The target is a bacterial plasmid stabilization protein, or possibly one domain of it.

Target sequence: MRLVITEKAEKDLAGLDRRTSQRIRDAFDVMITNVNMVDLKKLKGTRDRWRLRVGDYRVLLQIVGDEATVYALRVKHRKEAYK

Starting nanobody, numbered sequentially along the chain: QVQLVESGGGLVQAGGSLRLSCAASGRTFSIRIVGWFRQAPGKEREIVGAIRWISGRTYYADSVRGRVTISRDYAQNTVYLQMNSLKPEDTAVYYCAAVNPSIYTSELTDSDFDYWGQGTQVTVSS

Predicted structure:
Amino acid sequence: MRLVITEKAEKDLAGLDRRTSQRIRDAFDVMITNVNMVDLKKLKGTRDRWRLRVGDYRVLLQIVGDEATVYALRVKHRKEAYK
Amino acid sequence: QVQLVESGGGLVQAGGSLRLSCAASGRTFSIRIVGWFRQAPGKEREIVGAIRWISGRTYYADSVRGRVTISRDYAQNTVYLQMNSLKPEDTAVYYCAAVNPSIYTSELTDSDFDYWGQGTQVTVSS
């Protein structure tokens, strides 16, 4: 499994404190090693979008191709997700 | 932006030992994995081994297993390649490289390393 953090998601992460950003990046390491060890949910009504939950944060993911590559598209606090 | 500089290369007798250093500067907090590579004249560049920056977990290619050790020093932002029992076939230019911090993969390839040092020559005489 391969995960690529997009430019937008890198900007989102850069806006977080270092400990929070590192916690999210650690979850990426766990996910590429064992997808069953992370809190993933497929987003209903989408073709290829998933959500990774890390504490109070949500990472929008897109799976491309035969599931060989996953893109981290955005990182948002749970309070921002419905605004 | 990470800059990598190798040092410690030189001429050594077969059976001898040598320690290479890879000093990192710039955005060193983004370093996750550092790899050591080598390229002998007329051959393709090959991985020697790698180390995960935070955990210290290492990987070694079969061709060097048991003869090399990779370690890191957080305080100096430096990765080391200790080579023992050197053979003439270990003669090569040795490079250190760092993985693109935006990429996470369970299998590393040369193409996953975006930041490369200039290389240091190791020559093993018989």

All structures and binding effects here are inferred by computation, not observed in experiments.

## Mutant 1: Y104->M

Say we engineer Y104->M into the binder's CDR3. Gain, loss, or no real change in predicted binding? A large loss.

Y104 makes a backbone hydrogen bond with target L3 and nestles against target L3, I5, R25, F28, D29 and I32. Flexible methionine may be a poor substitute for a broad ring here. The mutant cannot be placed reliably on the target, and the starting design remains the parent sequence.

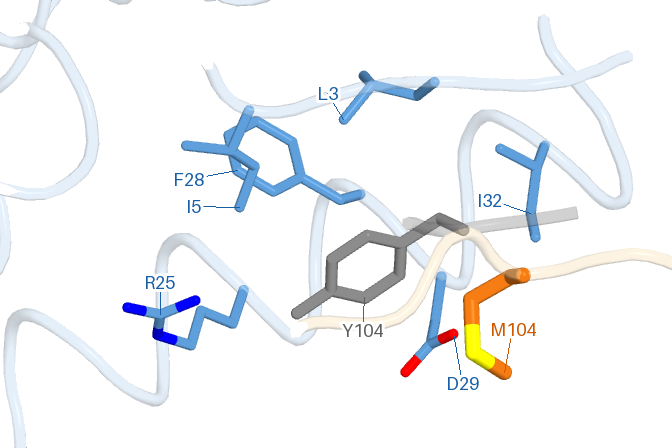
Y104->M overlaid on the parent's pose by target L3, I5, R25, F28, D29 and I32, with the old side chain gray, the new one orange and target residues blue. Each close-up shows one of several predicted models, with close polar atoms joined by dashes; the text goes by what most predictions agree on, which may be fewer bonds.

## Mutant 2: I103->Y

Is predicted binding increased, decreased or unchanged by I103->Y in CDR3? Sharply decreased.

Binder I103 rests against R2 on a target strand. A bulky ring might crowd this spot, but the model finds no dependable binding arrangement to confirm that. I103 stays.

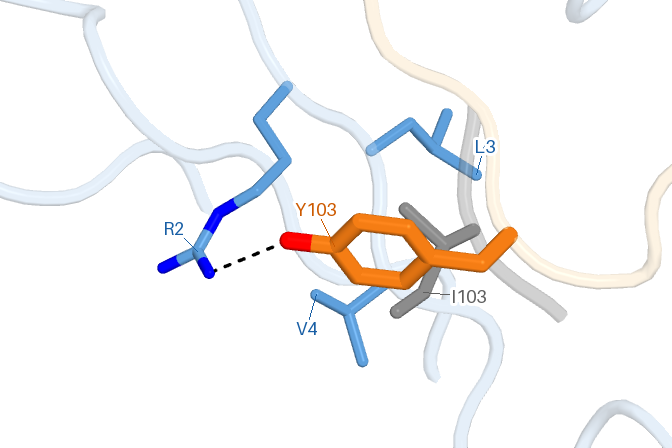
I103->Y with target R2, L3 and V4.

## Mutant 3: Y104->F

Does Y104->F help or hurt the binder's modelled binding? It hurts badly.

Phenylalanine keeps the ring that lies between the target's strand and helix residues, dropping only the hydroxyl. Even so, the mutant's placement becomes uncertain, which suggests that an aromatic ring alone is not enough. The swap is discarded.

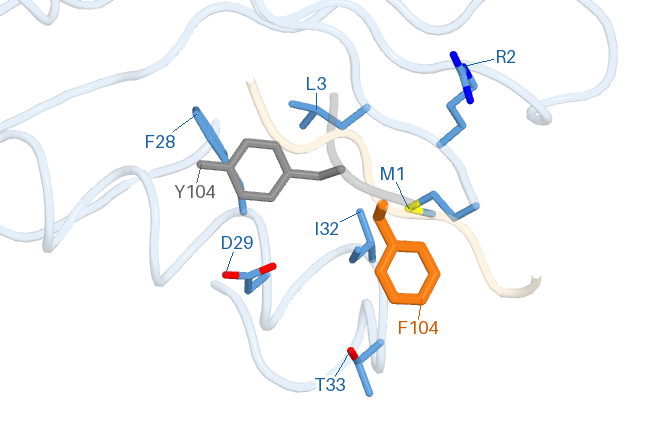
Y104->F overlaid on the parent's pose, near target L3, F28, D29 and I32.

## Mutant 4: Y104->K and T105->D

How does Y104->K with T105->D look for binding? Very poor; predicted binding deteriorates steeply.

Binder T105 only grazes target M1, R2 and I32, while Y104 lies against a largely nonpolar patch. Putting charges there is plausibly costly, though neither swap can be blamed individually. No reliable complex emerges, and the parent sequence stands.

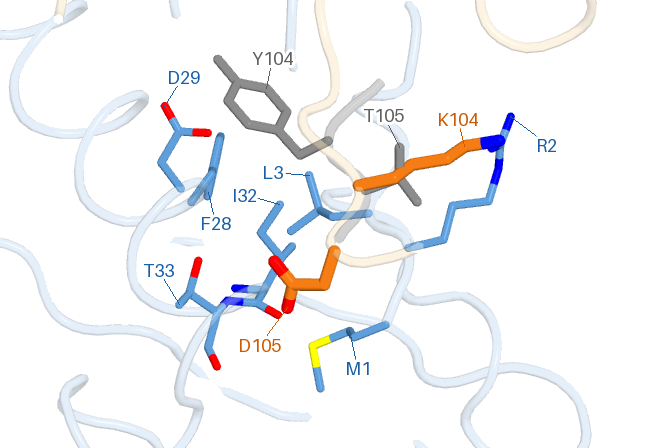
Y104->K and T105->D overlaid on the parent's pose, near target M1, R2, L3, F28 and I32.

## Mutant 5: T105->E and S106->W

True or false: compared with the parent sequence, T105->E with S106->W changes predicted binding very little. False; it deteriorates greatly.

Binder S106 hydrogen-bonds to the backbone of target M1. Tryptophan may be too large beside this end of the target chain, or glutamate may be unwelcome at binder position 105. With the mutant's position unresolved, the causes cannot be separated. Both swaps are dropped.

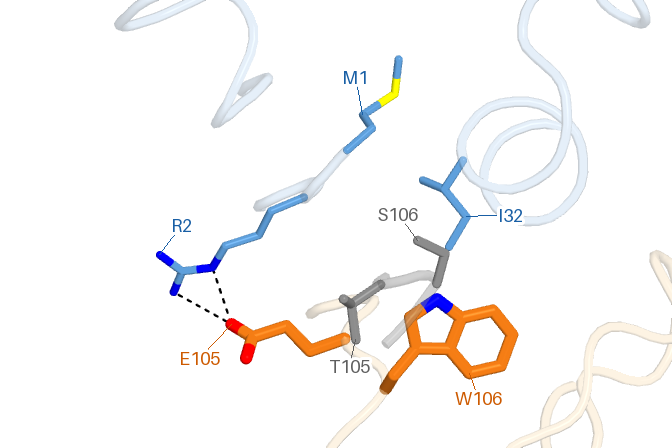
T105->E and S106->W with target M1, R2 and I32.

## Mutant 6: S102->M and Y104->L

Would S102->M with Y104->L be worth keeping for binding? No, predicted binding declines heavily.

Binder S102 lies against target I5, pairs with its backbone and hydrogen-bonds to target E10. Methionine lacks serine's hydroxyl, and leucine lacks both the ring and the hydroxyl of Y104. Either swap could explain why the model no longer settles on a complex.

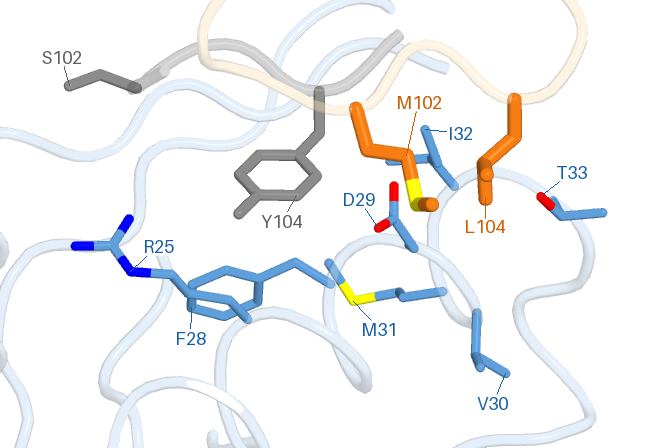
S102->M and Y104->L overlaid on the parent's pose, near target R25, F28, D29 and I32.

## Mutant 7: R32->Q and S102->E

Say we introduce R32->Q in CDR1 and S102->E in CDR3. Is a gain, a loss or no real change expected in binding? A loss.

Binder R32 forms a salt bridge with target D29, which neutral glutamine cannot do. Glutamate at binder position 102 would also bring negative charge toward target E10. Both look unsuited to these acidic helix residues, but the mutant's placement is too uncertain to tell. The parent sequence is unchanged.

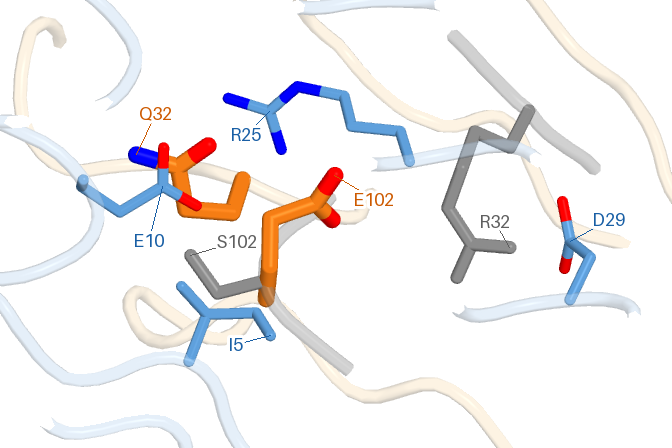
R32->Q and S102->E with target I5, E10, R25 and D29.

## Mutant 8: I54->D

How would you classify predicted binding after I54->D in CDR2: increased, decreased or unchanged? Increased.

Binder I54 has no lasting contact with the target, and D54 merely brushes target Q22. Meanwhile, binder R32 loses its salt bridge with target D29. These contacts do not explain the gain, although aspartate may suit an exposed position better. This mutant becomes the parent sequence.

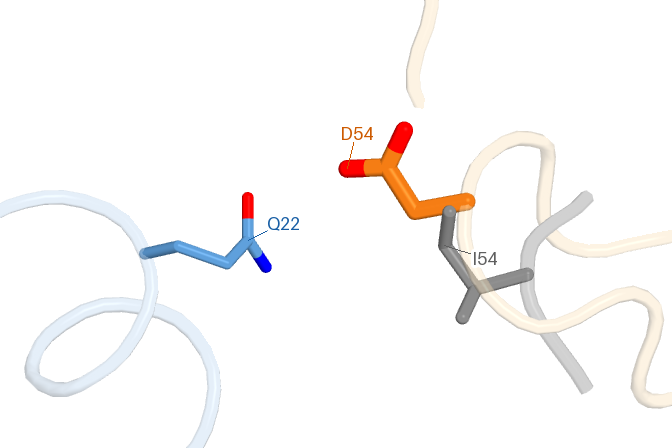
I54->D with target Q22.

## Mutant 9: T105->A

Is T105->A in CDR3 expected to hurt or help binding? It helps.

Where threonine only skims target M1, R2 and I32, alanine sits against R2, and binder I103 gives up its own packing there. A smaller side chain may let the loop settle closer to the target strand. A105 joins the parent sequence.

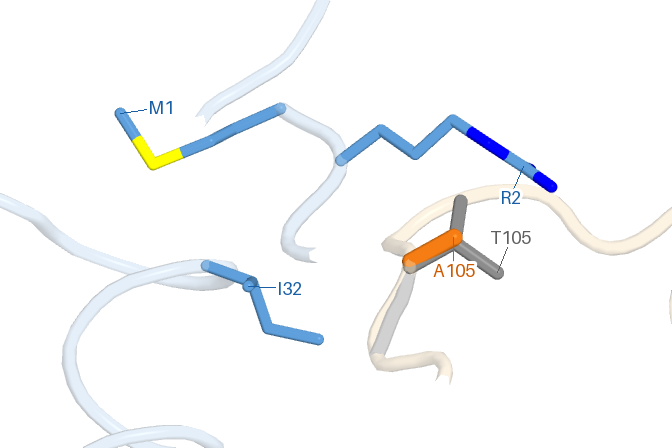
T105->A with target M1, R2 and I32.

## Mutant 10: E107->D

How does E107->D in CDR3 look for binding? Unremarkable, with predicted binding about the same.

Both residues make only glancing contact with target R2. Shortening the side chain while keeping its charge seems to matter little, and the binder retains E107.

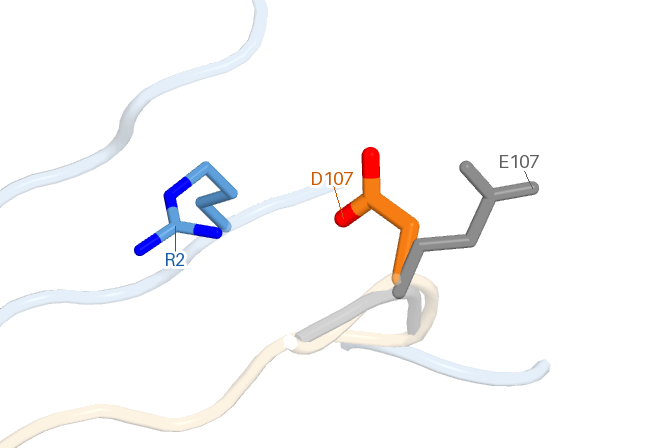
E107->D with target R2.

## Mutant 11: P101->V and S106->Q

True or false: P101->V with S106->Q, both in CDR3, leaves modelled binding much like that of the parent sequence. False; it improves.

Binder position 101 shifts from light contact with target I5, E10 and R25 to light contact with V4 and I5. Q106 gives up serine's hydrogen bonding to target M1 and just reaches target I32 and T33.

Elsewhere, binder R32 now leans on target E10, binder R57 forms a salt bridge with target D29, and binder E107 gains a backbone hydrogen bond to target R2. The benefit may come from this wider rearrangement, and neither swap can take sole credit. Both are carried forward.

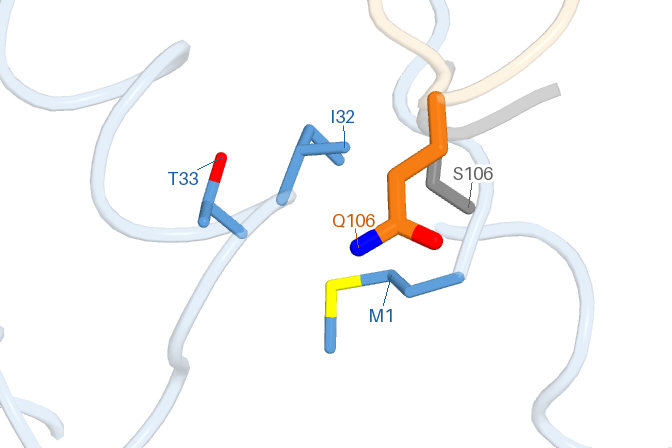
S106->Q with target M1, I32 and T33.

## Mutant 12: S102->V and Q106->P

If S102->V and Q106->P were adopted, would they be worth keeping? No, predicted binding falls a long way.

Binder V102 keeps the backbone bond and packing with target I5, but only presses against target E10 where serine made a hydrogen bond. P106 lightly contacts target M1 and I32. Binder V101 gains packing on target V4, while binder R32 loses its packing on target E10. The missing hydroxyl is a plausible cause, but so is proline's constraint on the loop.

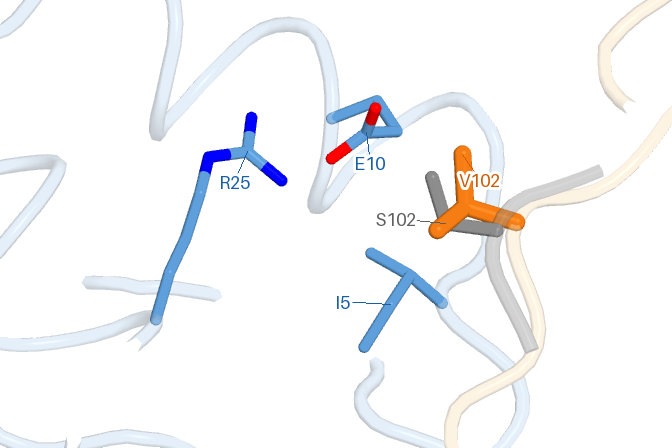
S102->V with target I5, E10 and R25.

## Mutant 13: E107->D

Say we engineer E107->D into the current parent sequence. Gain, loss, or no real change in computed binding? No real change.

Binder position 107 now has a backbone hydrogen bond to target R2, and aspartate preserves it. Such a bond probably depends little on side-chain length. E107 stays.

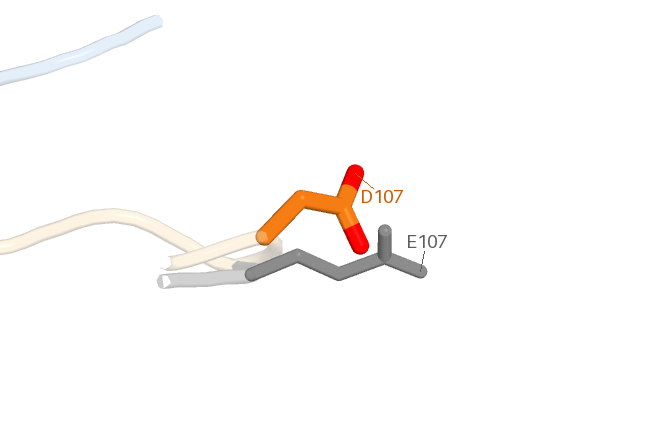
E107->D, with no target residue near enough to draw.

## Mutant 14: Y104->F

In the current parent sequence, does Y104->F leave predicted binding increased, decreased or unchanged? Greatly decreased.

This time the mutant can be placed. Binder F104 keeps the backbone bond to target L3 and the packing on L3, I5, F28, D29 and I32, and even adds packing on R25. The contacts do not account for the loss. Still, the same swap fares badly in two backgrounds, which points to a role for the hydroxyl, so Y104 is kept.

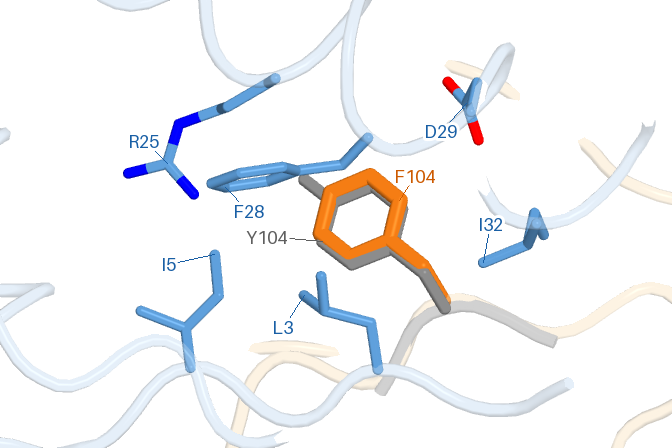
Y104->F with target L3, I5, R25, F28, D29 and I32.

## Mutant 15: R32->N

Does R32->N in CDR1 hurt or help predicted binding? It hurts severely.

Binder R32 lies against target E10, whereas asparagine hardly reaches it. Arginine's length and positive charge probably both suit this acidic site, a reading also consistent with the earlier mutant containing R32->Q. The parent sequence keeps R32.

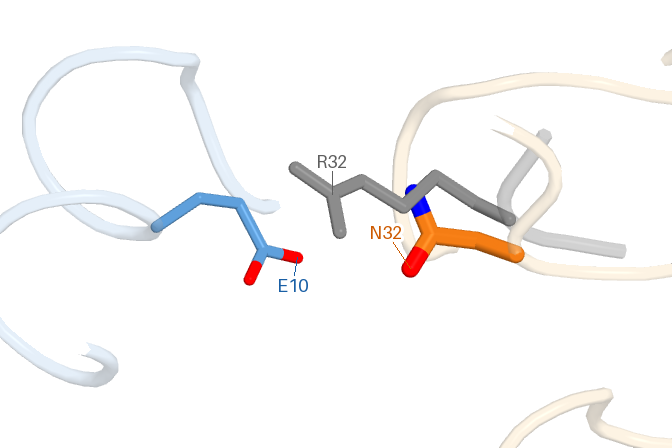
R32->N with target E10.

## Mutant 16: L108->Y

How does L108->Y in CDR3 look for binding? Promising: predicted binding improves.

Neither leucine nor tyrosine holds a consistent contact with the target. However, binder Y104 gains a hydrogen bond to target R25, so the swap may act indirectly by adjusting the loop. Y108 enters the parent sequence.

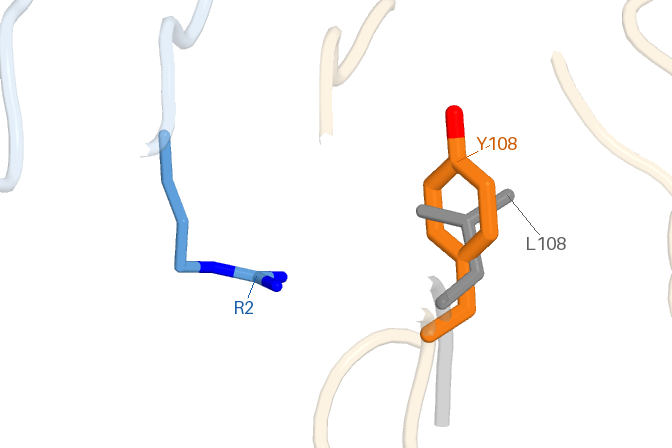
L108->Y with target R2.

## Mutant 17: S55->D

True or false: compared with the parent sequence, S55->D in CDR2 changes predicted binding very little. True.

Binder S55 has no persistent target contact. D55 gains a hydrogen bond to target Q22, but sits near the like charge of target D29. Binder D54 also ends up near target E10, and binder R32 loses the salt bridge it has with E10 in the parent sequence. The new bond and the poorer charge pairing may cancel out. S55 stays.

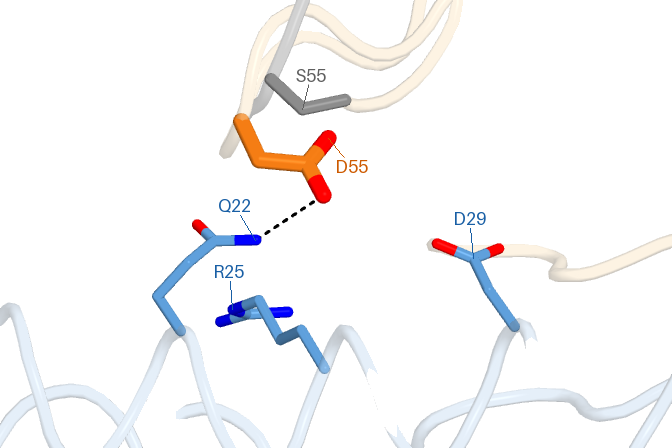
S55->D with target Q22, R25 and D29.

## What the predictions favor

The best design overall is mutant 16, carrying I54->D, P101->V, T105->A, S106->Q and L108->Y. It is predicted to bind far better than the starting nanobody, with a confidently modelled interface.

Its sequence: QVQLVESGGGLVQAGGSLRLSCAASGRTFSIRIVGWFRQAPGKEREIVGAIRWDSGRTYYADSVRGRVTISRDYAQNTVYLQMNSLKPEDTAVYYCAAVNVSIYAQEYTDSDFDYWGQGTQVTVSS

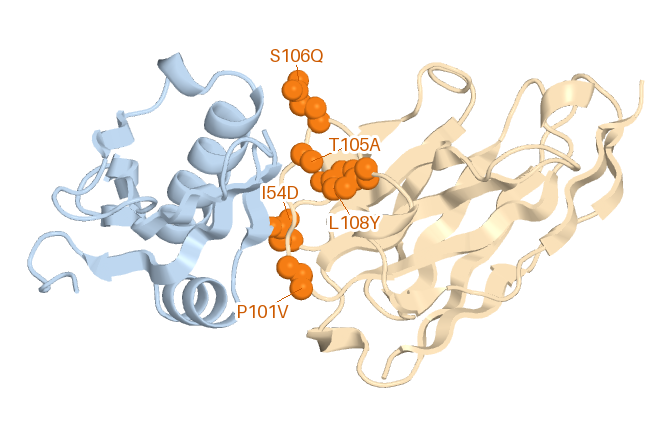
The final complex, with the target pale blue, the binder pale orange and side chains that differ from the start as orange spheres.

The predictions favor a CDR3 that runs along the target's first strand, with backbone bonds from binder S102 to target I5 and from binder Y104 to target L3. Position 104 calls for tyrosine, which packs against target L3, I5, R25, F28, D29 and I32 and hydrogen-bonds to R25. At position 102, small, polar serine supplies a hydrogen bond to target E10; its replacements all fare worse, though each comes with another swap. Modest nonpolar side chains suit the neighboring binder positions, with I103 on target V4 and A105 on target R2.

Complementary charges surround this core. Binder R32 pairs with target E10, despite lying near target R25. Binder R52 and R57 pair with target D29, and binder D112 with target R2. Binder position 107 accepts either acidic residue, and positions 54 and 108 can improve predicted binding with little or no direct contact.

The predictions argue against replacing binder Y104, even with phenylalanine, putting a bulky ring at position 103, or trading R32 for a shorter neutral residue. Extra negative charge near target E10 and D29 also deserves caution, since it may offset the value of a new hydrogen bond.